# Fitting a nanobody to a bacterial epimerase

An arginine on a β-strand, its long side chain lying beside a patch of valine, glycine and leucine, marks the binding site on glucose-6-phosphate 1-epimerase from Corynebacterium. More arginines and several acidic residues lie on the strands around it.

Target sequence, possibly one domain of the enzyme: MLKNRNLTIHANGAHVTSAETPLGDLFYVSSTSDFGEGAAIRGGVPIIAPWFAQFLGDQQHGWARRRRWEVAKTDVGFSGEYAEDGISLRLDVGELGNSLRFRLSATNTTDESRRVQLAYHPYFAVSDVEDVHLEGLGALRGVDRDSGAEITLPEEVTFDGLVDQIVSGAPEVRIVDEKRVITVSSRGADSTVIWNPGERKADGMPDIGPREWNTFVCVEPALLGSDQKGTLLTPGEVNTLEMIVRVEAR

Starting nanobody (VHH): DVQLVESGGGLVQPGGSLRLSCAASGFDVSDYILGWFRQAPGKEREFIGAIDWFFGVPYYAISERGRFTISRDNSKNTLYLQMNSLRPEDTAVYYCAAVPFLSGSPIKPEQVDYWGQGTLVTVSS

Co-folded model of the target and the binder:
């Protein structure tokens, strides 16, 4: 693990686990998370590539988060690189003022066209997810992944039990907590994923620590492509996904 | 007002080198990707390459063969294009451009928010 400025990153998955601010750390990391080689760290900012969920492959959320990347310190934070299966990934993470920026790119290094998906899976630390609401998603269409139902998002999204939704669109989202507001914006995303397991589902997830399920919410900028079938990359083409996080006192 | 002001163009012999500059003002360059295009007589504007200003990471058009280097000086809000081993076919007006986000490569001219006036480079014996 490397530290630079207020950031901590693990080479496993180029996985940012901490971003300290005067208003507290931005990210939750599970007390029971596995940090071993090949493990998917529970918390922080997993890098999801080259597919989301199992939409384009068999392994949940692709392979990027389960690989050891080459990670280096930069003037503003970190860079990370990893390549496999004709896909070359680069992550840049940096701080400017009260903003934290992530830039993820995927390059098709083969001579054949490929479909890829990119996403961040940030676990934003909150006081109690049941006392938090999201702003910015109102009137957008989405799908509840648990039921399969089509939904329309309310002006204020609240959390009671399992929430697992893919929203069509990626506007700026405000996570309104007790003492702070976390703002999540993106460039290059076409979707926003919202997730919290709720207590019942978390009880079946050993990599989420006891009584920790309500201390985070995931607001996930994603580039899933039309009908969630990925974006076409011709030889040498690059897809890019940027996430920008800010925090302010309430 | 937003300004992108190119300089450094002129007449150079084949095989020579030239460094172009683009001074940016009137906007927050750290929110932008700044890059270079060129337009030869009778041709469309061609993307050369760009740099993500905040991270300082350059990238180049797929057709670029390593003769050109893009850099920036954050303290001067200035973008550079170092051109080496110049050839007569490099004769063109070179434009500085600011794009809010790179969604792919090459950057298309219609994605550009701000253009400079251009600086003429002539490669001739």
């Amino acid at each position: 693990m490397l530290k630079n400025r207020n950031l901590t990153i693990h080479a496993n998955g180029a996985h940012v686990t901490s971003a300290e601010t005067p208003l507290g750390d931005l990210f939750y990391v599970s007390s029971t998370s596995d940090f071993g080689e090949g493990a998917a760290i529970r918390g922080g900012v997993p890098i999801i590539a080259p597919w989301f969920a199992q939409f384009l492959g068999d392994q949940q959320h692709g392979w990027a988060r389960r690989r050891r990347w080459e990670v280096a310190k930069t003037d503003v934070g970190f860079s990370g690189e990893y390549a496999e299966d004709g896909i070359s990934l680069r992550l840049d993470v940096g701080e400017l003022g009260n903003s934290l920026r992530f830039r993820l790119s995927a390059t098709n290094t083969t001579d054949e066209s490929r479909r890829v998906q990119l996403a961040y899976h940030p676990y934003f630390a909150v006081s109690d997810v049941e006392d938090v609401h999201l702003e910015g998603l109102g009137a957008l269409r989405g799908v509840d992944r648990d039921s399969g139902a089509e939904i329309t998002l309310p002006e204020e999204v609240t959390f009671d039990g399992l929430v697992d939704q893919i929203v069509s669109g990626a506007p700026e989202v405000r996570i309104v907590d007790e003492k702070r507001v976390i703002t999540v914006s993106s460039r290059g995303a076409d979707s926003t994923v919202i997730w919290n397991p709720g207590e019942r589902k978390a009880d079946g997830m050993p990599d989420i620590g006891p009584r920790e399920w309500n201390t985070f919410v995931c607001v996930e900028p994603a580039l899933l492509g039309s009908d969630q079938k990925g974006t076409l990359l011709t030889p040498g083409e690059v897809n890019t996904l940027e996430m920008i996080v800010r925090v302010e006192a309430r | 007002d937003v300004q992108l002001v190119e300089s450094g163009g002129g007449l150079v012999q084949p095989g020579g080198s030239l460094r172009l500059s683009c001074a940016a003002s009137g906007f927050d360059v750290s929110d932008y990707i700044l890059g270079w295009f060129r337009q030869a007589p009778g041709k469309e504007r061609e993307f050369i390459g760009a740099i993500d200003w905040f991270f300082g990471v350059p990238y180049y058009a797929i057709s670029e063969r390593g003769r050109f280097t893009i850099s920036r000086d954050n303290s001067k809000n200035t973008l550079y294009l170092q051109m080496n081993s110049l050839r007569p076919e490099d004769t063109a007006v070179y434009y500085c451009a600011a794009v809010p986000f790179l969604s792919g490569s090459p950057i298309k001219p219609e994605q550009v928010d701000y253009w400079g006036q251009g600086t003429l480079v002539t490669v001739s014996s």

Every structure and every shift in binding here comes from computation, and none has been checked by experiment. Residues are numbered sequentially along each chain, not by an antibody scheme.

At the start, Phe54 and Phe55 in the binder's CDR2 loop lie against target Val76 and Arg101. In CDR1, Asp31 forms a salt bridge with that arginine, while Phe101 in CDR3 rests on target Arg187. Each trial mutates the template, meaning the best design so far.

## Trial 1

What follows from changing serine 30 to aspartate, aspartate 52 to asparagine and phenylalanine 101 to tryptophan?

Predicted binding is weaker, so the template stays. In the template, Ser30 has a backbone hydrogen bond with target Arg101, Asp52 pairs with target Arg103, and Phe101 fits against target Arg187, Gly188, Thr240 and Glu242. The variant cannot be placed reliably. A lost salt bridge or an oversized ring could be responsible, but neither is tested alone.

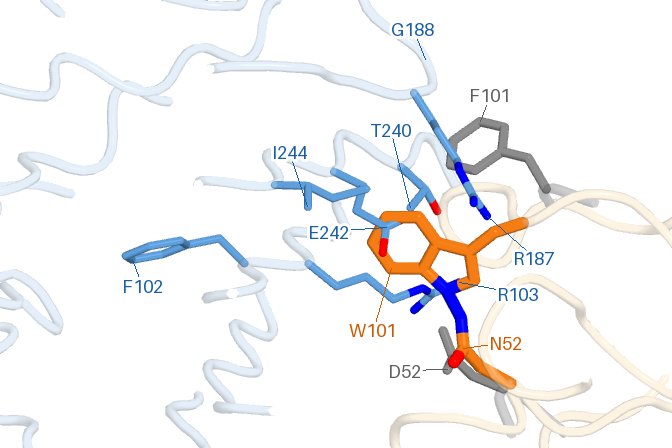
Phenylalanine 101 to tryptophan and aspartate 52 to asparagine are overlaid on the template's pose near target Arg103, Arg187 and Glu242, with old side chains gray, new ones orange and target residues blue. Dashes in these pictures mark polar contacts in a single prediction; the description keeps to bonds found in a majority of the models.

## Trial 2

How does the design respond to serine 30 to asparagine and valine 57 to isoleucine?

It is predicted to bind more tightly and becomes the template. Binder Asn30 keeps the backbone hydrogen bond with target Arg101 and adds contact with Leu96. In CDR2, Val57 lies against target Arg90, whereas Ile57 meets Asp92. Both side chains grow a little and may fill the interface better, though their contributions cannot be separated.

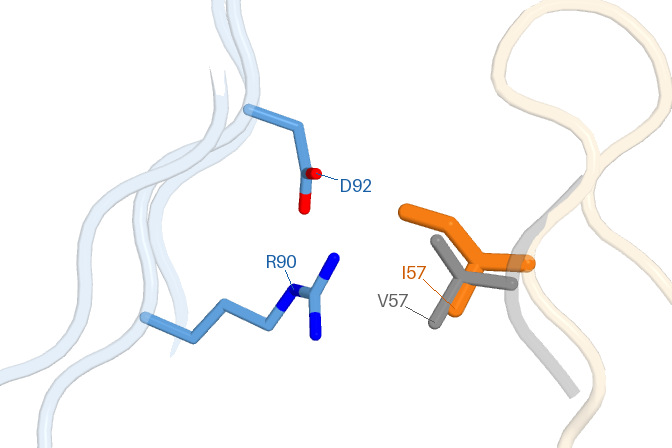
Valine 57 to isoleucine is shown beside target Arg90 and Asp92.

## Trial 3

What do serine 103 to proline and glutamine 111 to glutamate do in CDR3?

Computed binding goes down, and neither is kept. Binder Ser103 grazes target Val238, Asn239 and Thr240, while the proline here makes no lasting contact. Position 111 has none in either form, so the contacts explain little of the loss.

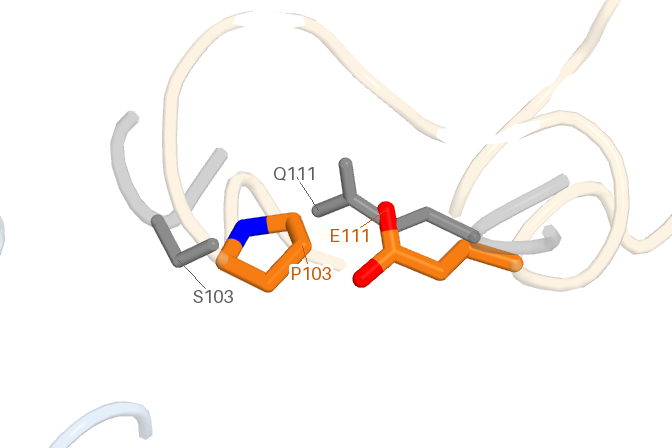
Serine 103 to proline and glutamine 111 to glutamate appear with no target residue near enough to draw.

## Trial 4

What happens with proline 100 to lysine, serine 103 to proline and proline 106 to arginine?

Predicted binding is stronger, and all three CDR3 mutations enter the template. Lys100 retains the backbone hydrogen bond with target Arg187 and now also lies against it, despite their shared positive charge. Binder Pro103 gains main-chain hydrogen bonding with target Thr240, while position 106 makes no stable contact before or after. Since Pro103 lacks this bonding in trial 3, the accompanying mutations may help the loop settle against the strand.

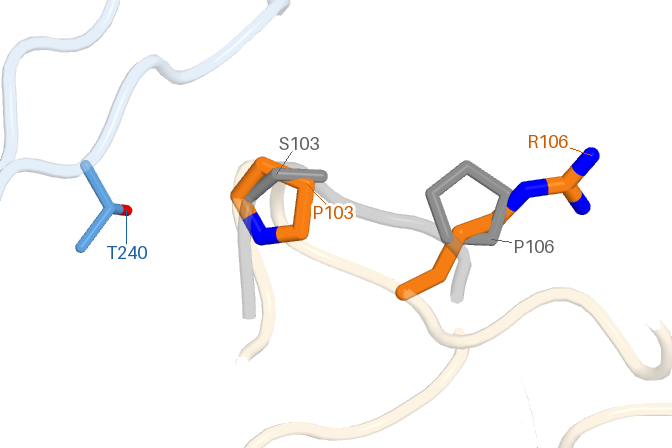
Serine 103 to proline and proline 106 to arginine are shown with target Thr240.

## Trial 5

How do phenylalanine 54 to glutamate and phenylalanine 101 to tyrosine fare?

The pair is predicted to impair binding severely and is dropped. Binder Phe54 covers target Val76, Gly94, Glu95, Leu96 and Arg101. A carboxylate probably suits this partly nonpolar patch poorly, especially near Glu95. The tyrosine hydroxyl might also disturb the fit beside target Arg187, but there is no dependable model of the variant to check.

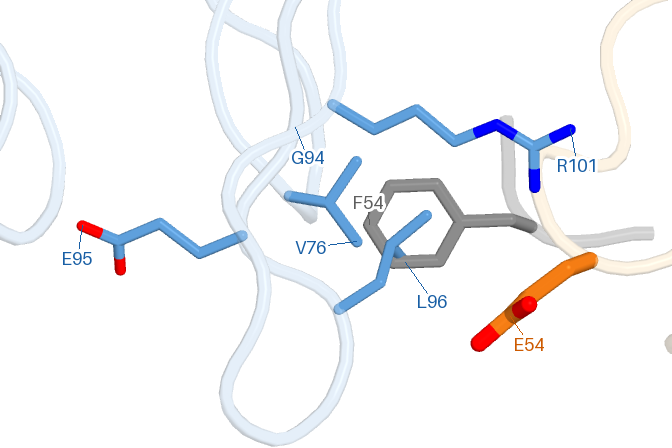
Phenylalanine 54 to glutamate is shown among target Val76, Glu95, Leu96 and Arg101.

## Trial 6

What comes of isoleucine 57 to threonine, arginine 106 to tyrosine and glutamine 111 to glutamate?

The variant underperforms in silico, leaving the template unchanged. Binder Ile57 rests on target Asp92 and Arg103, whereas the smaller, polar threonine only brushes Arg90 and Asp92. Lost packing is a plausible cause. Positions 106 and 111 hold no lasting contact, although their mutations make the binder more negative, and Glu111 also appears in trial 3.

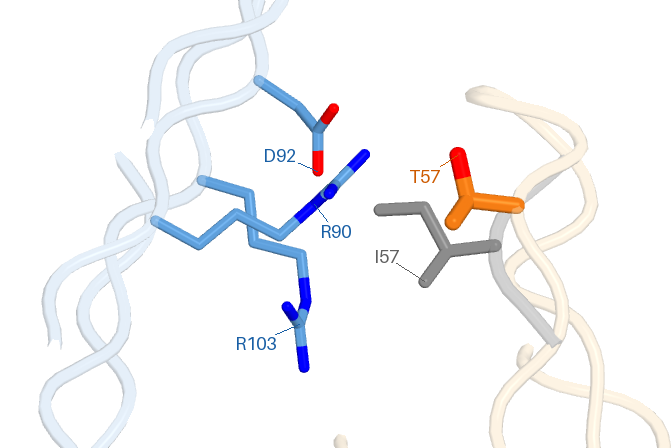
Isoleucine 57 to threonine is shown near target Arg90, Asp92 and Arg103.

## Trial 7

What if CDR2 takes aspartate 52 to proline, phenylalanine 55 to leucine and tyrosine 59 to phenylalanine?

Computed binding falls steeply, and the template stands. Binder Phe55 spans target Val76, Asp92, Val93, Arg101 and Arg103. Tyr59 hydrogen-bonds to target Arg103, and Asp52 sits near the similarly charged target Glu242. The variant has no trustworthy pose, so the lost ring, the missing hydroxyl and a proline-distorted loop all remain possible causes.

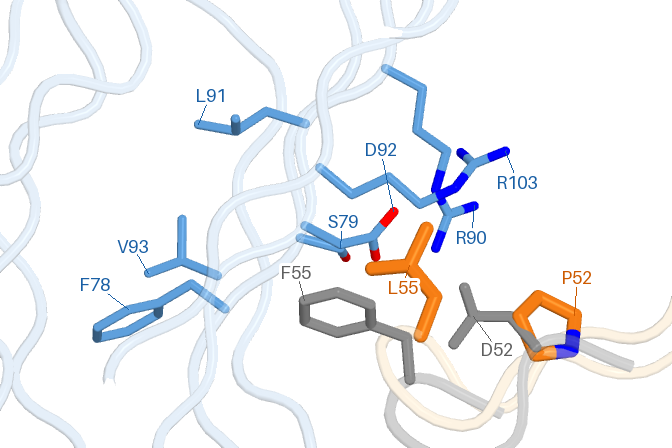
Phenylalanine 55 to leucine and aspartate 52 to proline are overlaid on the template's pose near target Asp92, Val93 and Arg103.

## Trial 8

What is the effect of proline 103 to serine with serine 105 to threonine?

Predicted binding is about the same, so the template is retained. Binder Ser103 preserves the main-chain pairing with target Thr240 and adds hydrogen bonds to Asn239 and the Thr240 backbone. Either residue at 105 only skims target Val238. The added bonds bring no evident gain, perhaps because they replace bonds to water.

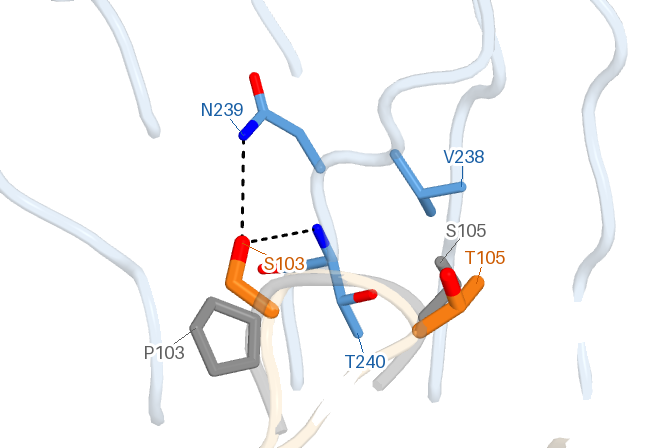
Proline 103 to serine and serine 105 to threonine are shown along target Val238, Asn239 and Thr240.

## Trial 9

Where do asparagine 30 to aspartate and lysine 100 to proline lead?

This variant is predicted to bind more weakly and is set aside. Binder Asp30 keeps the asparagine's contacts with target Leu96 and Arg101. Pro100 keeps the backbone hydrogen bond with target Arg187 but loses the packing. Further along CDR3, Pro103 loses some hydrogen bonding to target Thr240, while Ser105 gains a bond to the backbone of target Val238. These shifts point toward position 100, without excluding the new charge at 30.

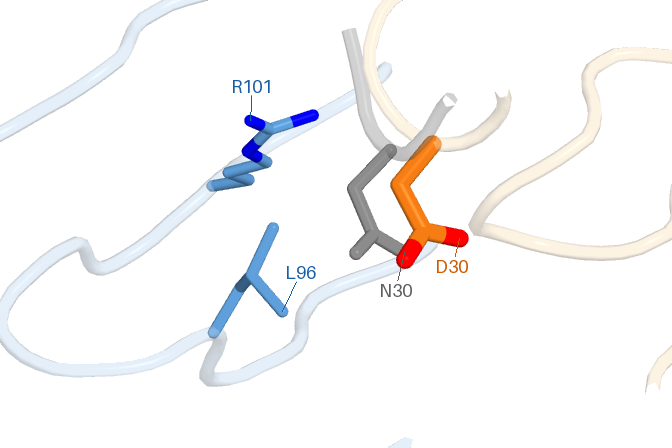
Asparagine 30 to aspartate is shown beside target Leu96 and Arg101.

## Trial 10

How does the template take aspartate 52 to arginine, phenylalanine 54 to arginine and proline 103 to histidine?

Predicted binding is far weaker, and nothing carries forward. No reliable complex emerges. The mutations replace the ring lying on target Val76 and Leu96 and alter the residue paired with target Thr240. They would also bring positive charges toward target Arg101 and Arg103, making repulsion and crowding reasonable suspects.

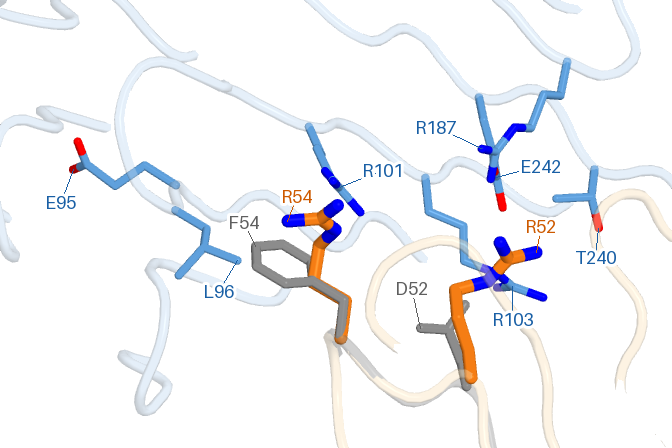
Phenylalanine 54 to arginine and aspartate 52 to arginine are overlaid on the template's pose near target Leu96, Arg101 and Arg103.

## Trial 11

What results from leucine 102 to isoleucine and serine 105 to alanine?

Computed binding hardly moves, and the template remains. Either isomer at binder position 102 makes only glancing contact with target Thr240. Ala105 sits more closely against target Val238 than serine does, but this small CDR3 contact appears to add little.

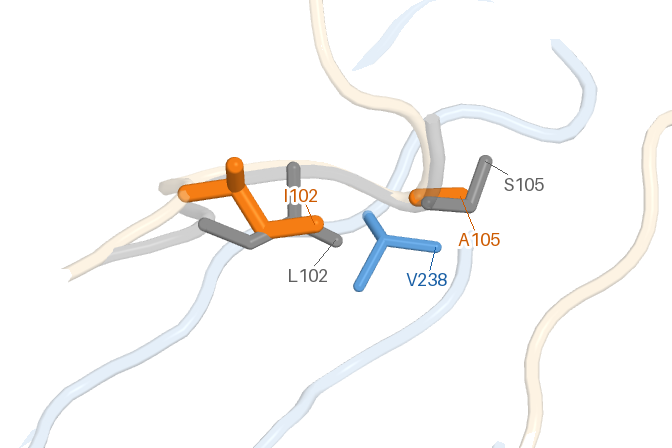
Leucine 102 to isoleucine and serine 105 to alanine are shown with target Val238.

## Trial 12

What about phenylalanine 54 to glutamate, isoleucine 57 to asparagine and tyrosine 59 to glutamine?

The combination underperforms badly in silico and is discarded. Its placement is uncertain, but polar side chains replace those resting on target Val76, Leu96 and Asp92, and the tyrosine bonded to target Arg103 is gone. Glu54 is shared with trial 5, which adds to the suspicion against it without isolating it.

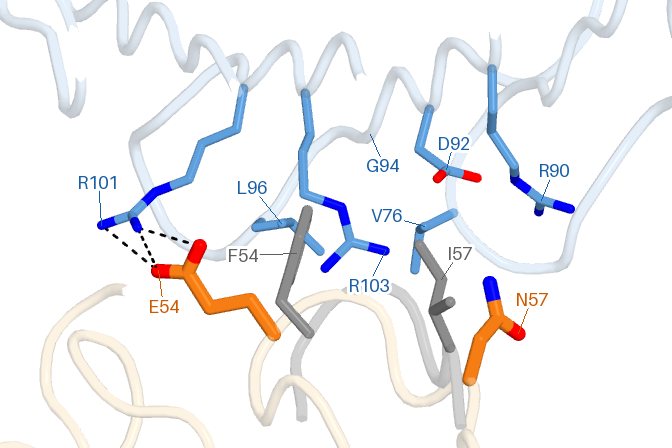
Phenylalanine 54 to glutamate and isoleucine 57 to asparagine are shown near target Val76, Asp92, Leu96 and Arg103.

## Trial 13

What follows from aspartate 31 to glutamate, phenylalanine 54 to leucine and tyrosine 59 to serine?

Together they are predicted to improve binding, giving a new template. Binder Leu54 keeps contact with target Val76, Leu96 and Arg101 but releases Gly94 and Glu95. Binder Phe55 picks up that glycine, and Asp52 gains a salt bridge with target Arg101.

There are losses too. Binder Glu31 gives up the salt bridge with target Arg101 and the backbone bond with Arg187, Asn30 loses its bond to target Arg101, and Ser59 scarcely reaches target Arg103. A smaller hydrophobic residue at 54 may let CDR2 seat well enough to compensate, but the credit belongs to the set.

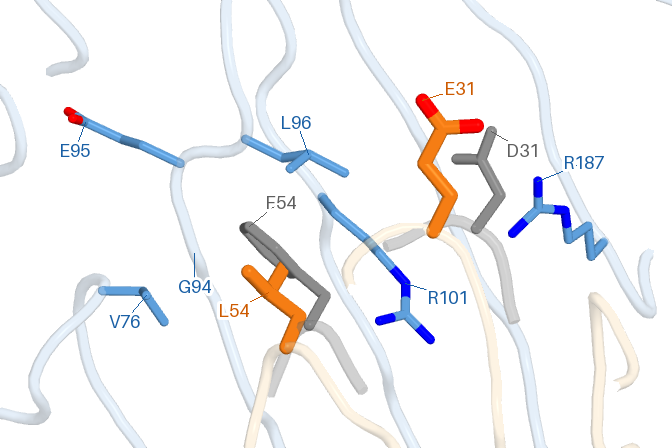
Phenylalanine 54 to leucine and aspartate 31 to glutamate are shown with target Val76, Leu96, Arg101 and Arg187.

## Trial 14

How do asparagine 30 to serine, phenylalanine 55 to arginine and glycine 104 to lysine fare?

Computed binding goes down sharply, so the template is kept. Binder Arg55 forms a salt bridge with target Asp92, but sits near the positive Arg90 and Arg103 and lacks the ring's broad contact. The binder shifts: its Leu54 leaves target Val76 and meets Asp92 and Arg103, and its Asp52 loses target Arg101. Lys104 finds no stable partner. A backbone bond from Ser30 to target Arg101 and a new salt bridge from binder Arg72 to target Asp75 apparently cannot compensate.

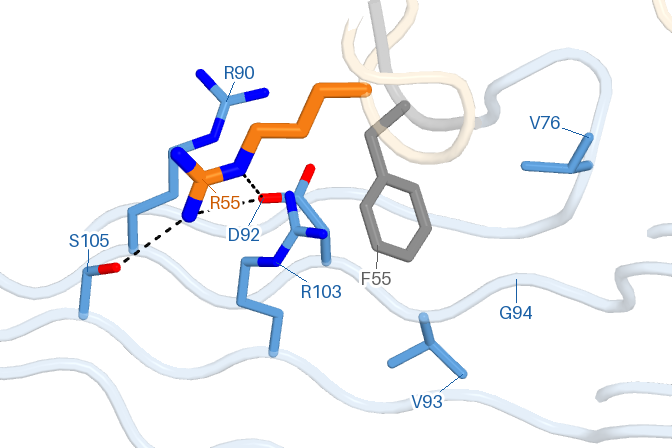
Phenylalanine 55 to arginine is shown among target Val76, Arg90, Asp92 and Arg103.

## Trial 15

What happens with aspartate 52 to leucine, leucine 54 to aspartate and serine 59 to asparagine?

The variant is predicted to bind much more weakly and is not adopted. It cannot be positioned with confidence. The swap removes the acid paired with target Arg101 and Arg103 and puts one where leucine meets target Val76 and Leu96, probably mismatching both spots. Binder Ser59 has little contact to lose.

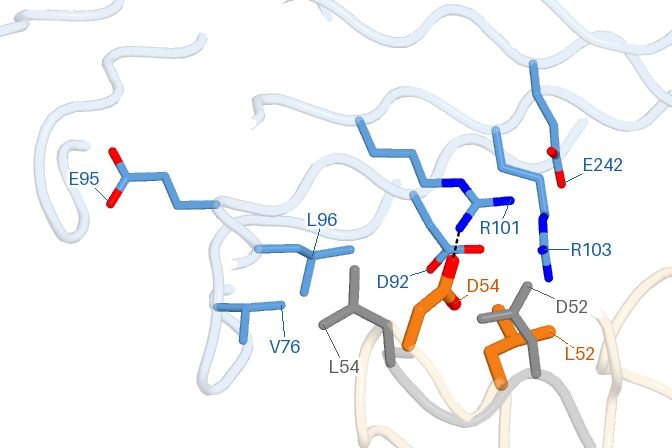
Leucine 54 to aspartate and aspartate 52 to leucine are shown near target Val76, Leu96, Arg101 and Arg103.

## Trial 16

What do isoleucine 57 to valine and lysine 100 to arginine do?

Predicted binding is essentially level, and the template stays. Binder Val57 still meets target Arg90 but no longer Asp92. Binder Arg100 keeps the backbone hydrogen bond with target Arg187 without lysine's packing. Those packing contacts therefore seem dispensable here, and may not explain trials 2, 4 and 9 by themselves.

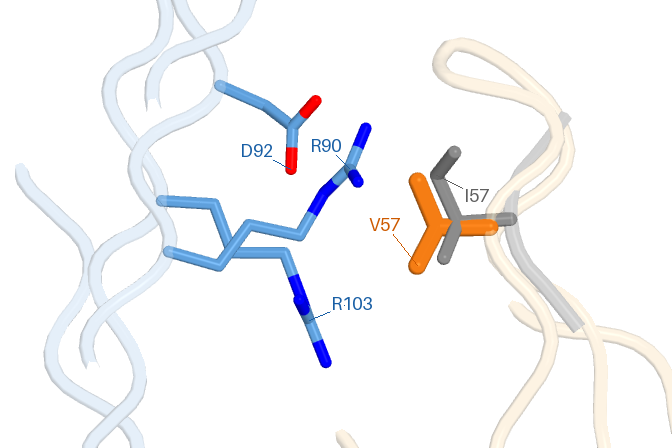
Isoleucine 57 to valine is shown beside target Arg90, Asp92 and Arg103.

## What this target wants

The best design comes from trial 13 and is predicted to bind far more tightly than the start, with a confidently modelled interface. It carries Asn30 and Ile57 from trial 2, Lys100, Pro103 and Arg106 from trial 4, and Glu31, Leu54 and Ser59 from trial 13.

Final sequence: DVQLVESGGGLVQPGGSLRLSCAASGFDVNEYILGWFRQAPGKEREFIGAIDWLFGIPSYAISERGRFTISRDNSKNTLYLQMNSLRPEDTAVYYCAAVKFLPGSRIKPEQVDYWGQGTLVTVSS

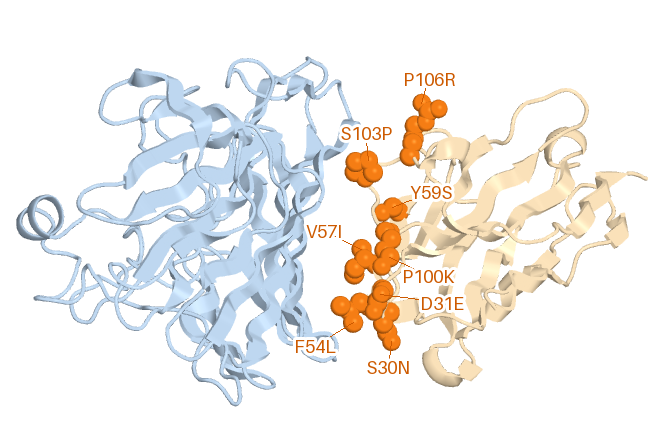
The whole final complex shows the target in pale blue and the binder in pale orange, with side chains that differ from the start as orange spheres.

The predictions favor a hydrophobic CDR2 with an acid beside it. That means leucine or phenylalanine at 54 for target Val76 and Leu96, phenylalanine at 55 across target Asp92 to Gly94, isoleucine or valine at 57 near target Arg90, and aspartate at 52 for target Arg101 and Arg103. In CDR1, Asn30 adds contact with target Leu96.

In CDR3, they favor lysine or arginine at 100 beside target Arg187, phenylalanine at 101 between target Arg187 and Glu242, and a backbone at 103, proline or serine, that pairs with target Thr240. Binder positions 102 and 105 tolerate conservative changes.

The predictions argue against charge at binder positions 54 and 55, replacing Asp52 or Phe101, polar residues at 57, and acids at 30 or 111. Because every trial combines mutations, these preferences are inferred from patterns across the variants.